The target is glutathione-dependent peroxiredoxin.

Target sequence: MVIKVGEKIPSSNFKVLKGETPITISSEELFSNKKTVLFSVPGAFTPKSTNDQVPSYLKKADEIFSLGIEKIYCVSVNDSFVMDAWSKHCKVNGKILMLADGHCEFFTNIGLEMDCTRFTLGYRCERFSMIIDDDIVKSLNVEEPGGPVDISSAKVIVEQLKNENSRK

Starting nanobody, numbered sequentially along the chain: QVQLVESGGGLVQPRGSLRLSCAASGFTDDIIVMSWYRQAPGKEREMVSTIYINNGRTNYSDSVKGRFTISRDNAKNTVYLHMNSLKPEDTAVYYCNAWDFDDSPWGQGTQVTVSS

A model of the two together, with the target as the first chain:
């Protein structure tokens, strides 16, 4: 069942490469007591993720932070070694924290996994973005597979953050 | 490399029906999803329908839900869009798209015109 706006992020563990060492970071450490933006990619180094989605967040990162966001996360099923190498390839320079959901646990728990085992890709994820405030999903933008990077882009996240602020 | 060829477009009266076909050729074993998009004059290209090759799951845009059906010939790399209850607003060039995780080739498009 796909997670809905207003629901709490379920508990999960992620890997991040710190220096050369993989460390475990819990969903509680990432999402509790802060407002964050998270986006997913079906795979590190894939063209749309590398050329469109990540660059959109790099371009808008400072604006996103100015709108009350503490952290921007990018999550994929690739292990933390791959995610770190891809982070350097994209030149994210600390603006985006790359998270490894290597068992597809987080994606499965929120219902956005994609079974690609028939294609020798294992379990992957849909392309999406979220605004998460103190564990609660405030927005969820899921792309149609194979389509362009559109509603999961940083532009849409910025628009949603601005709309939230104007309603207060 | 995957090549996609759409066919079956044409001129049709309101409330009429039409079936579009998209034949995939080339290296098709890794196609995960096939989709129909459309682009009306002066508008952005929009998703119409999607089918997952692995399990047959389908999605539809709200504007076509209940009127259009996407299906696949299991013996072939061919996807169909069965369009019923057609409206002038459905007038567009219809494009087939395939996604193989890495690449998302497009077909050339087929024109559907619903007379006003």
């Amino acid at each position: 069942m796909v997670i809905k706006v207003g629901e709490k992020i379920p508990s999960s563990n992620f890997k991040v490469l710190k220096g050369e060492t993989p460390i475990t970071i819990s969903s509680e450490e990432l999402f509790s007591n802060k407002k964050t933006v998270l986006f997913s990619v079906p795979g590190a180094f894939t063209p749309k993720s590398t050329n469109d989605q990540v660059p959109s967040y790099l371009k808008k990162a400072d604006e996103i932070f100015s709108l009350g966001i503490e952290k921007i996360y990018c999550v994929s099923v690739n292990d933390s070694f791959v995610m770190d190498a891809w982070s350097k390839h994209c030149k994210v320079n600390g603006k985006i924290l790359m998270l490894a959901d290597g068992h597809c646990e987080f994606f499965t728990n929120i219902g956005l996994e994609m079974d690609c085992t028939r294609f020798t890709l294992g379990y992957r994820c849909e392309r999406f973005s979220m605004i998460i405030d103190d564990d609660i999903v405030k927005s969820l933008n899921v792309e149609e597979p194979g389509g362009p990077v559109d509603i999961s882009s940083a532009k849409v996240i910025v628009e949603q953050l601005k709309n939230e602020n104007s309603r207060k | 490399q995957v090549q996609l060829v759409e066919s079956g477009g044409g001129l049709v009266q309101p409330r009429g029906s039409l079936r579009l076909s998209c034949a995939a050729s080339g290296f098709t074993d890794d196609i995960i999803v096939m989709s129909w998009y459309r682009q009306a004059p002066g508008k952005e290209r929009e998703m119409v329908s999607t089918i997952y090759i692995n399990n047959g799951r389908t999605n539809y845009s709200d504007s076509v839900k209940g009127r259009f059906t996407i299906s696949r010939d299991n013996a072939k790399n061919t996807v169909y869009l069965h369009m019923n209850s057609l409206k002038p607003e459905d007038t567009a060039v219809y494009y087939c798209n395939a996604w193989d995780f890495d690449d998302s080739p497009w077909g050339q498009g087929t024109q559907v015109t619903v007379s006003s």

All structures and outcomes here are computed, and no experiment has tested them.

What happens when the nanobody receives Y52M/N54Q in CDR2 and W99Q in CDR3?

Result: The variant is computed to be unfavorable. Neither it nor the starting design can be placed reliably on the target, so contacts cannot explain the difference. The start remains the running best.

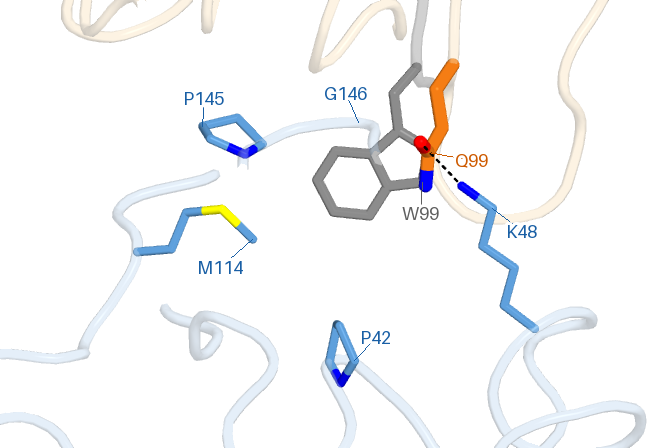
W99Q near target Met114, Pro145 and Gly146, with the old side chain gray, the new one orange and target residues blue. The close-ups each come from a single predicted structure, whose polar contacts are dashed; some don't hold up in repeat predictions, and the text doesn't count them.

How does I31L/I32M/Y52K, spanning CDR1 and CDR2, compare with the start?

Result: It brings a predicted loss. The binding position is still uncertain, so neither the two hydrophobic swaps nor the new lysine can be blamed individually.

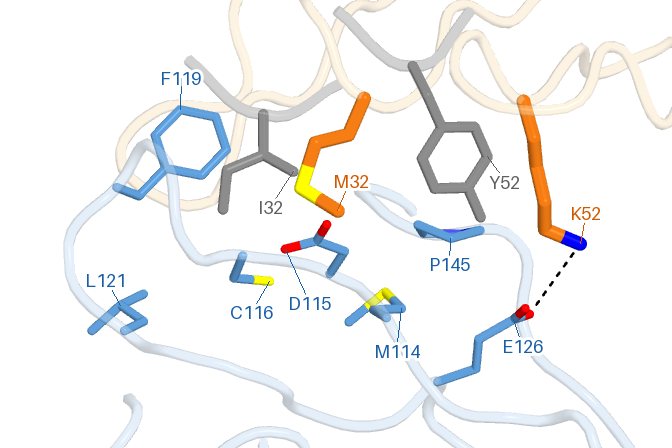
I32M/Y52K near target Met114, Phe119 and Glu126.

What does S104N in CDR3 do?

Result: This is a predicted gain. A defined pose emerges, with Asn104 hydrogen bonding to the target's Lys48 and the backbone of its Gly146. The amide reaches farther than serine's hydroxyl and may help anchor the loop. The variant becomes the running best.

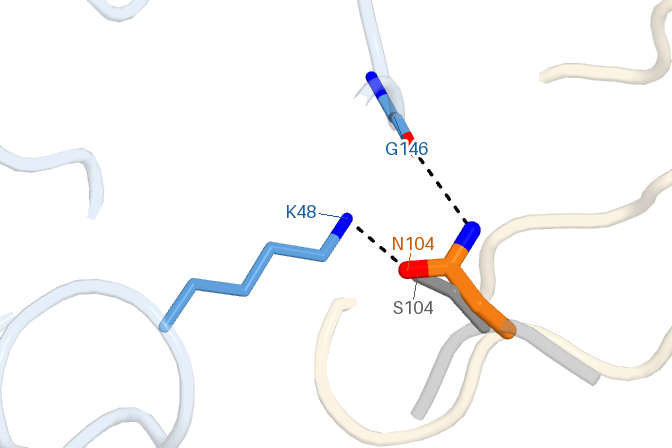
S104N with target Lys48 and Gly146.

With Asn104 in place, what follows from D102A in the same loop?

Result: The mutation is computed to be favorable and is kept. Aspartate and alanine both only graze the target's Pro47, so contacts reveal little. Removing an unpaired charge beside a nonpolar residue may help.

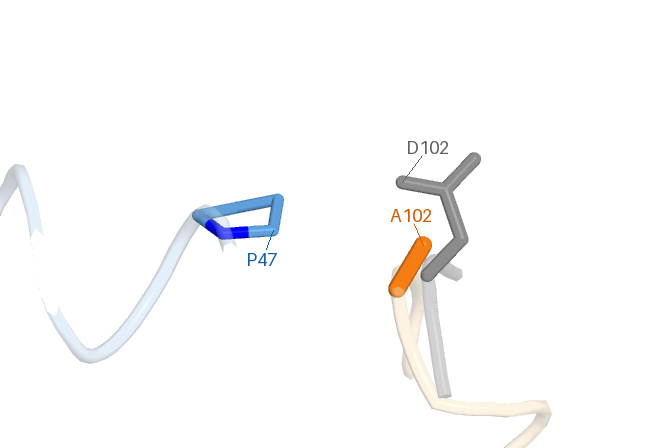
D102A with target Pro47.

What about replacing a CDR1 aspartate through D29S?

Result: A predicted loss follows. Asp29 brushed the target's Phe119, whereas Ser29 has no lasting contact and the nanobody's Asp30 meets that ring instead. This small rearrangement does not clearly explain the outcome. Asp29 stays.

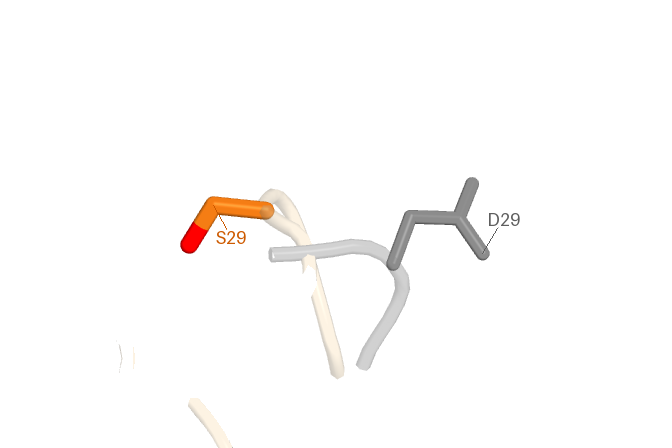
D29S, with the old binder laid onto the new pose and no target residue near enough to draw.

How does I53M in CDR2 fare?

Result: It is computed to be strongly unfavorable. The backbone of Ile53 hydrogen bonded to the target's Arg118, but Met53 makes no stable contact. The branched isoleucine may have held the loop in shape. Nanobody Arg72 also loses its close approach to Arg118, yet easing that repulsion does not rescue the variant.

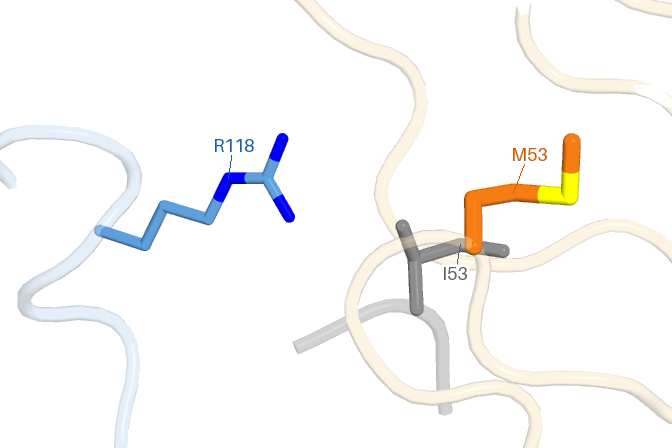
I53M with target Arg118.

What is the effect of D29S/I32L/D100N, across CDR1 and CDR3?

Result: The predicted loss is large, although the contacts hardly change. Position 29 still grazes the target's Phe119, Leu32 rests against target Cys116 and Phe119 as isoleucine did, and position 100 remains unengaged. D29S was unfavorable alone and may contribute.

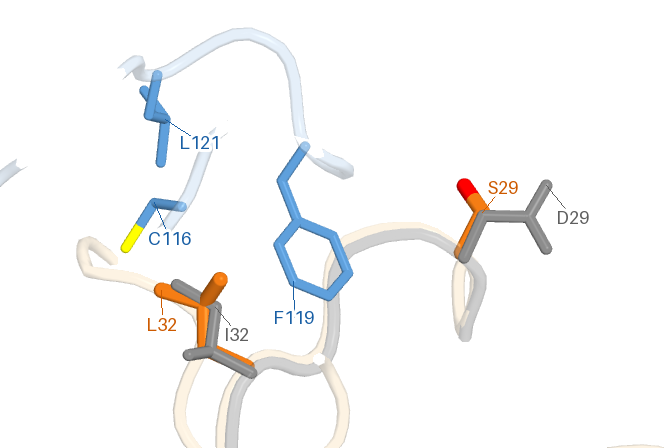
I32L/D29S near target Cys116, Phe119 and Leu121.

What comes of S35R/N59D/F101L, with one mutation in each CDR?

Result: This combination is computed to be very unfavorable, and the pose becomes uncertain. Phe101 had nestled against the target's Pro42, Thr46, Leu121 and Arg124. Ser35 lightly touched target Pro145, and Asn59 brushed target Glu144 and Pro145. Crowding by Arg35, repulsion between Asp59 and Glu144, or altered packing at position 101 could each matter.

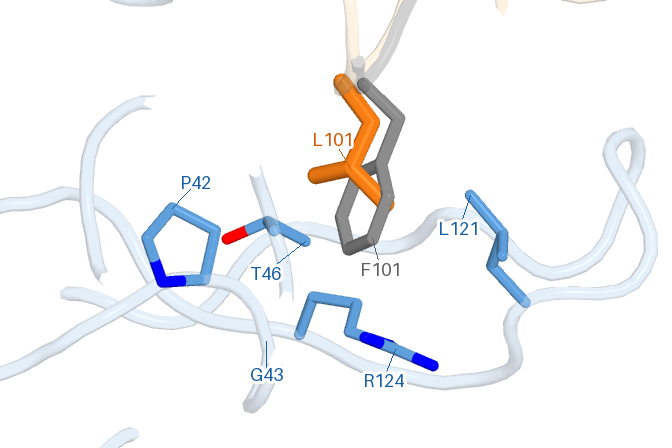
F101L near target Pro42, Thr46, Leu121 and Arg124.

How does Y52R/N54Q/F101P, in CDR2 and CDR3, compare with the running best?

Result: It yields a predicted gain, and all three mutations are carried forward. Tyr52 lay against the target's Met114 and Pro145 and hydrogen bonded to its Glu126. Arg52 instead forms salt bridges with target Glu126 and Glu144, a natural match for this acidic patch. Gln54 keeps the hydrogen bond to the target's Asp115 backbone and leans on that residue rather than Phe119. Pro101 exchanges most of the phenylalanine's contacts for target Phe119, retaining Leu121.

The pose also shifts. Nanobody Asp30 now pairs with target Arg118 and touches Phe119, while nanobody Ile32 moves from Phe119 to Met114. The nanobody's Ile53 loses its bond to Arg118, and its Met47 leaves Glu144. No single mutation can take the credit.

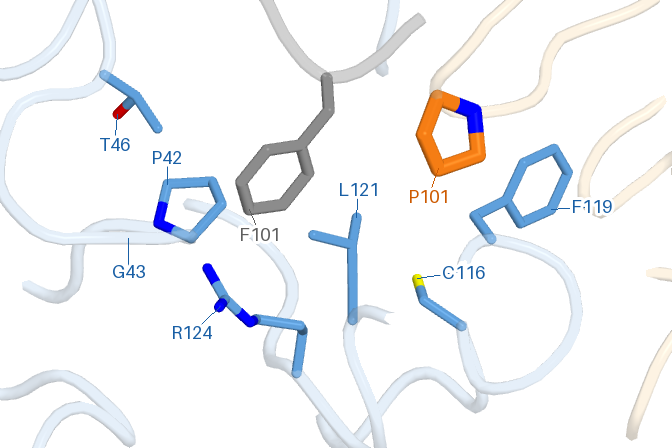
F101P near target Pro42, Phe119 and Leu121.

From this new running best, what does D30P/T50H/R52I do in CDR1 and CDR2?

Result: A large predicted loss follows, with no reliable pose. The variant gives up Asp30's salt bridge to target Arg118, Arg52's bridges to target Glu126 and Glu144, and the Thr50 hydroxyl that bonded to Glu144. Proline and isoleucine cannot replace those charges.

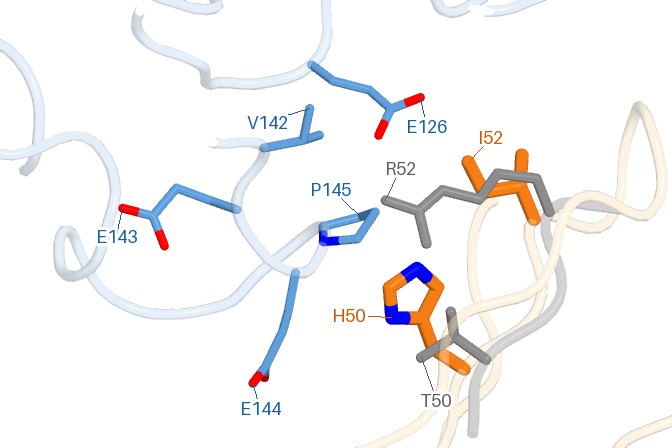
R52I/T50H near target Glu126, Glu144 and Pro145.

What happens with D30E/Q54R/D100P, spread over the three CDRs?

Result: The set is computed to be strongly unfavorable and has no well-defined placement. Glu30 keeps the charge that paired with target Arg118 but changes its reach. Arg54 replaces the amide beside target Asp115, and Pro100 constrains the backbone where aspartate touched target Phe119. Their effects cannot be separated.

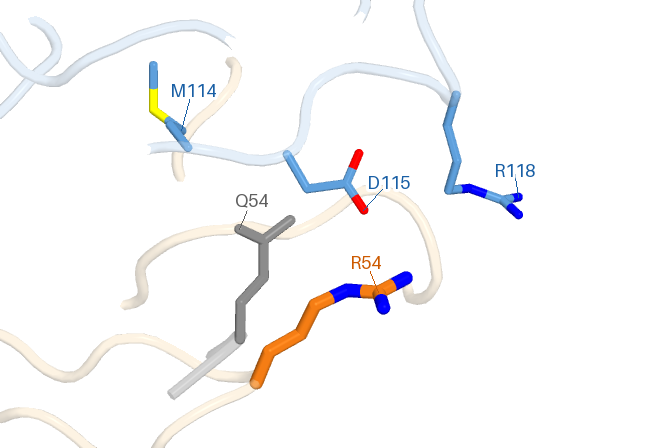
Q54R near target Met114, Asp115 and Arg118, with the variant laid onto the earlier design's pose.

And D29Q/T50H/D100V, which also involves every CDR?

Result: Here too the predicted loss is large and the pose unresolved. Asp29 only skimmed the target's Arg118, Asp100 touched its Phe119, and Thr50 hydrogen bonded to its Glu144. Both variants containing His50 fare badly, suggesting that the ring is too bulky here, though it is never tested alone.

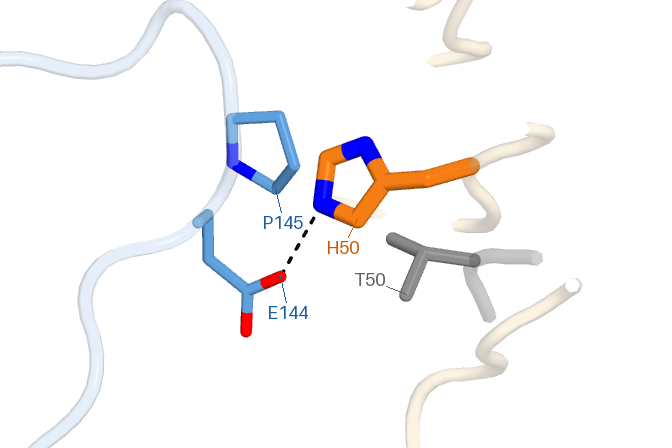
T50H with target Glu144 and Pro145.

What does I32L in CDR1 do by itself?

Result: It is computed to be roughly neutral. Leu32 keeps isoleucine's contact with target Met114 and adds Phe119, so either side chain seems to suit this nonpolar surface. The running best is unchanged.

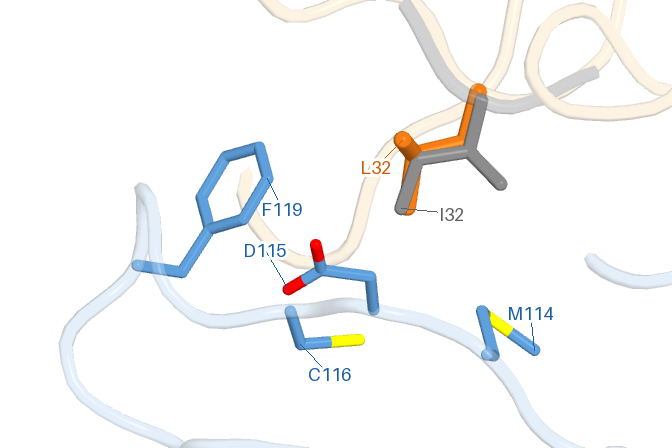
I32L near target Met114 and Phe119.

How does the neighboring mutation V33M fare?

Result: It gives a predicted loss. Met33 retains valine's contact with target Pro145 and reaches target Glu126. The nanobody's Trp99 picks up target Gly146, but its Ile32 loses Met114. The longer, nonpolar side chain may intrude on the salt bridges around Glu126. Val33 stays.

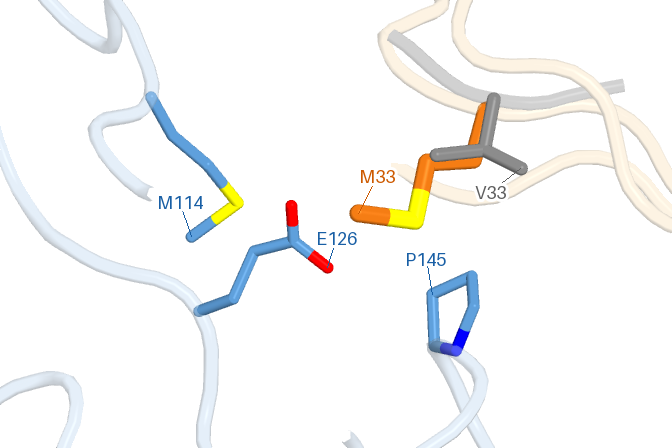
V33M with target Met114, Glu126 and Pro145.

What is the outcome of I32L/D100N/D103S, in CDR1 and CDR3?

Result: The variant is computed to be favorable and becomes the running best. Leu32 spans target Met114 and Phe119, Asn100 touches Phe119 as aspartate did, and position 103 has no lasting contact before or after. The nanobody's framework Met47 returns to target Glu144.

Since I32L alone was neutral, removing two negative charges near a partly acidic surface may be what helps. I32L and D100N also appeared in a large predicted loss, but alongside D29S and before the pose shifted, so context appears to matter.

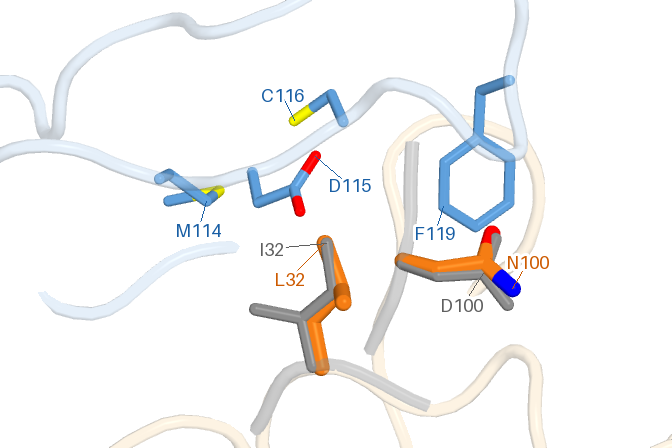
I32L/D100N near target Met114, Cys116 and Phe119.

What does R52Q in CDR2 change?

Result: It produces a predicted loss. Arginine's salt bridges to target Glu126 and Glu144 give way to a hydrogen bond with Glu126 alone. New packing by the nanobody's Asn59 on Glu144 and its Trp99 on target Gly146 does not compensate. This isolated mutation supports the value of Arg52's long, charged side chain.

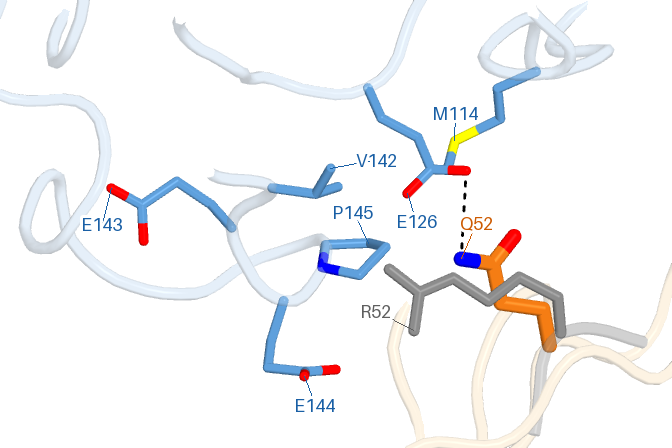
R52Q near target Glu126 and Glu144.

How does D30S/R52D/R57S, in CDR1 and CDR2, fare?

Result: It is computed to be highly unfavorable, with no dependable pose. Asp30 had paired with target Arg118, Arg52 with target Glu126 and Glu144, and Arg57 with Glu126 while resting against target Val2. All these salt bridges are forfeited, and Asp52 would probably repel the glutamates.

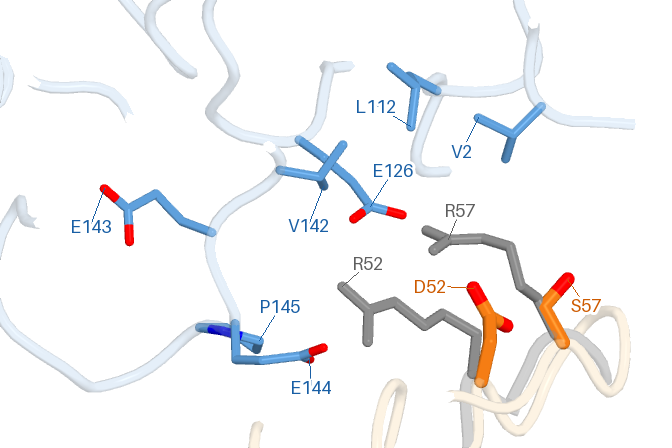
R52D/R57S near target Val2, Glu126 and Glu144, with the variant laid onto the earlier design's pose.

The best design overall carries I32L/Y52R/N54Q/D100N/F101P/D102A/D103S/S104N. It shows a large predicted gain over the start and has a confidently modelled interface.

Final sequence: QVQLVESGGGLVQPRGSLRLSCAASGFTDDILVMSWYRQAPGKEREMVSTIRIQNGRTNYSDSVKGRFTISRDNAKNTVYLHMNSLKPEDTAVYYCNAWNPASNPWGQGTQVTVSS

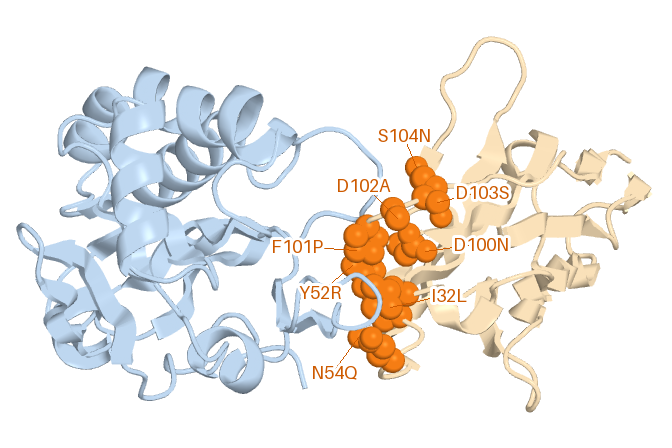
The final complex, with the target pale blue, the binder pale orange and side chains that differ from the start as orange spheres.

The predictions favor a binder that matches the target's charges and covers its nonpolar patch. Target Glu126 and Glu144 call for long, positive side chains, supplied by nanobody Arg52 and Arg57, with compact hydrogen bond donors at Thr50 and Asn59 and packing from Met47. Target Arg118 pairs with nanobody Asp30, and the target's Asp115 backbone with the amide of Gln54.

The target's Met114, Phe119, Leu121 and Pro145 favor uncharged, mostly nonpolar partners: leucine or isoleucine at nanobody position 32, the small Val33, the broad ring of Trp99, and the Asn100, Pro101 and Ala102 stretch around Phe119. Asn104 helped establish a pose, though it is not among the final contacts.

The predictions argue against removing Arg52's charge, lengthening Val33 and keeping CDR3 heavily acidic. Serine at 29 and methionine at 53 were unfavorable in the earlier pose, and histidine at 50 is suspect on the evidence of combined mutations only.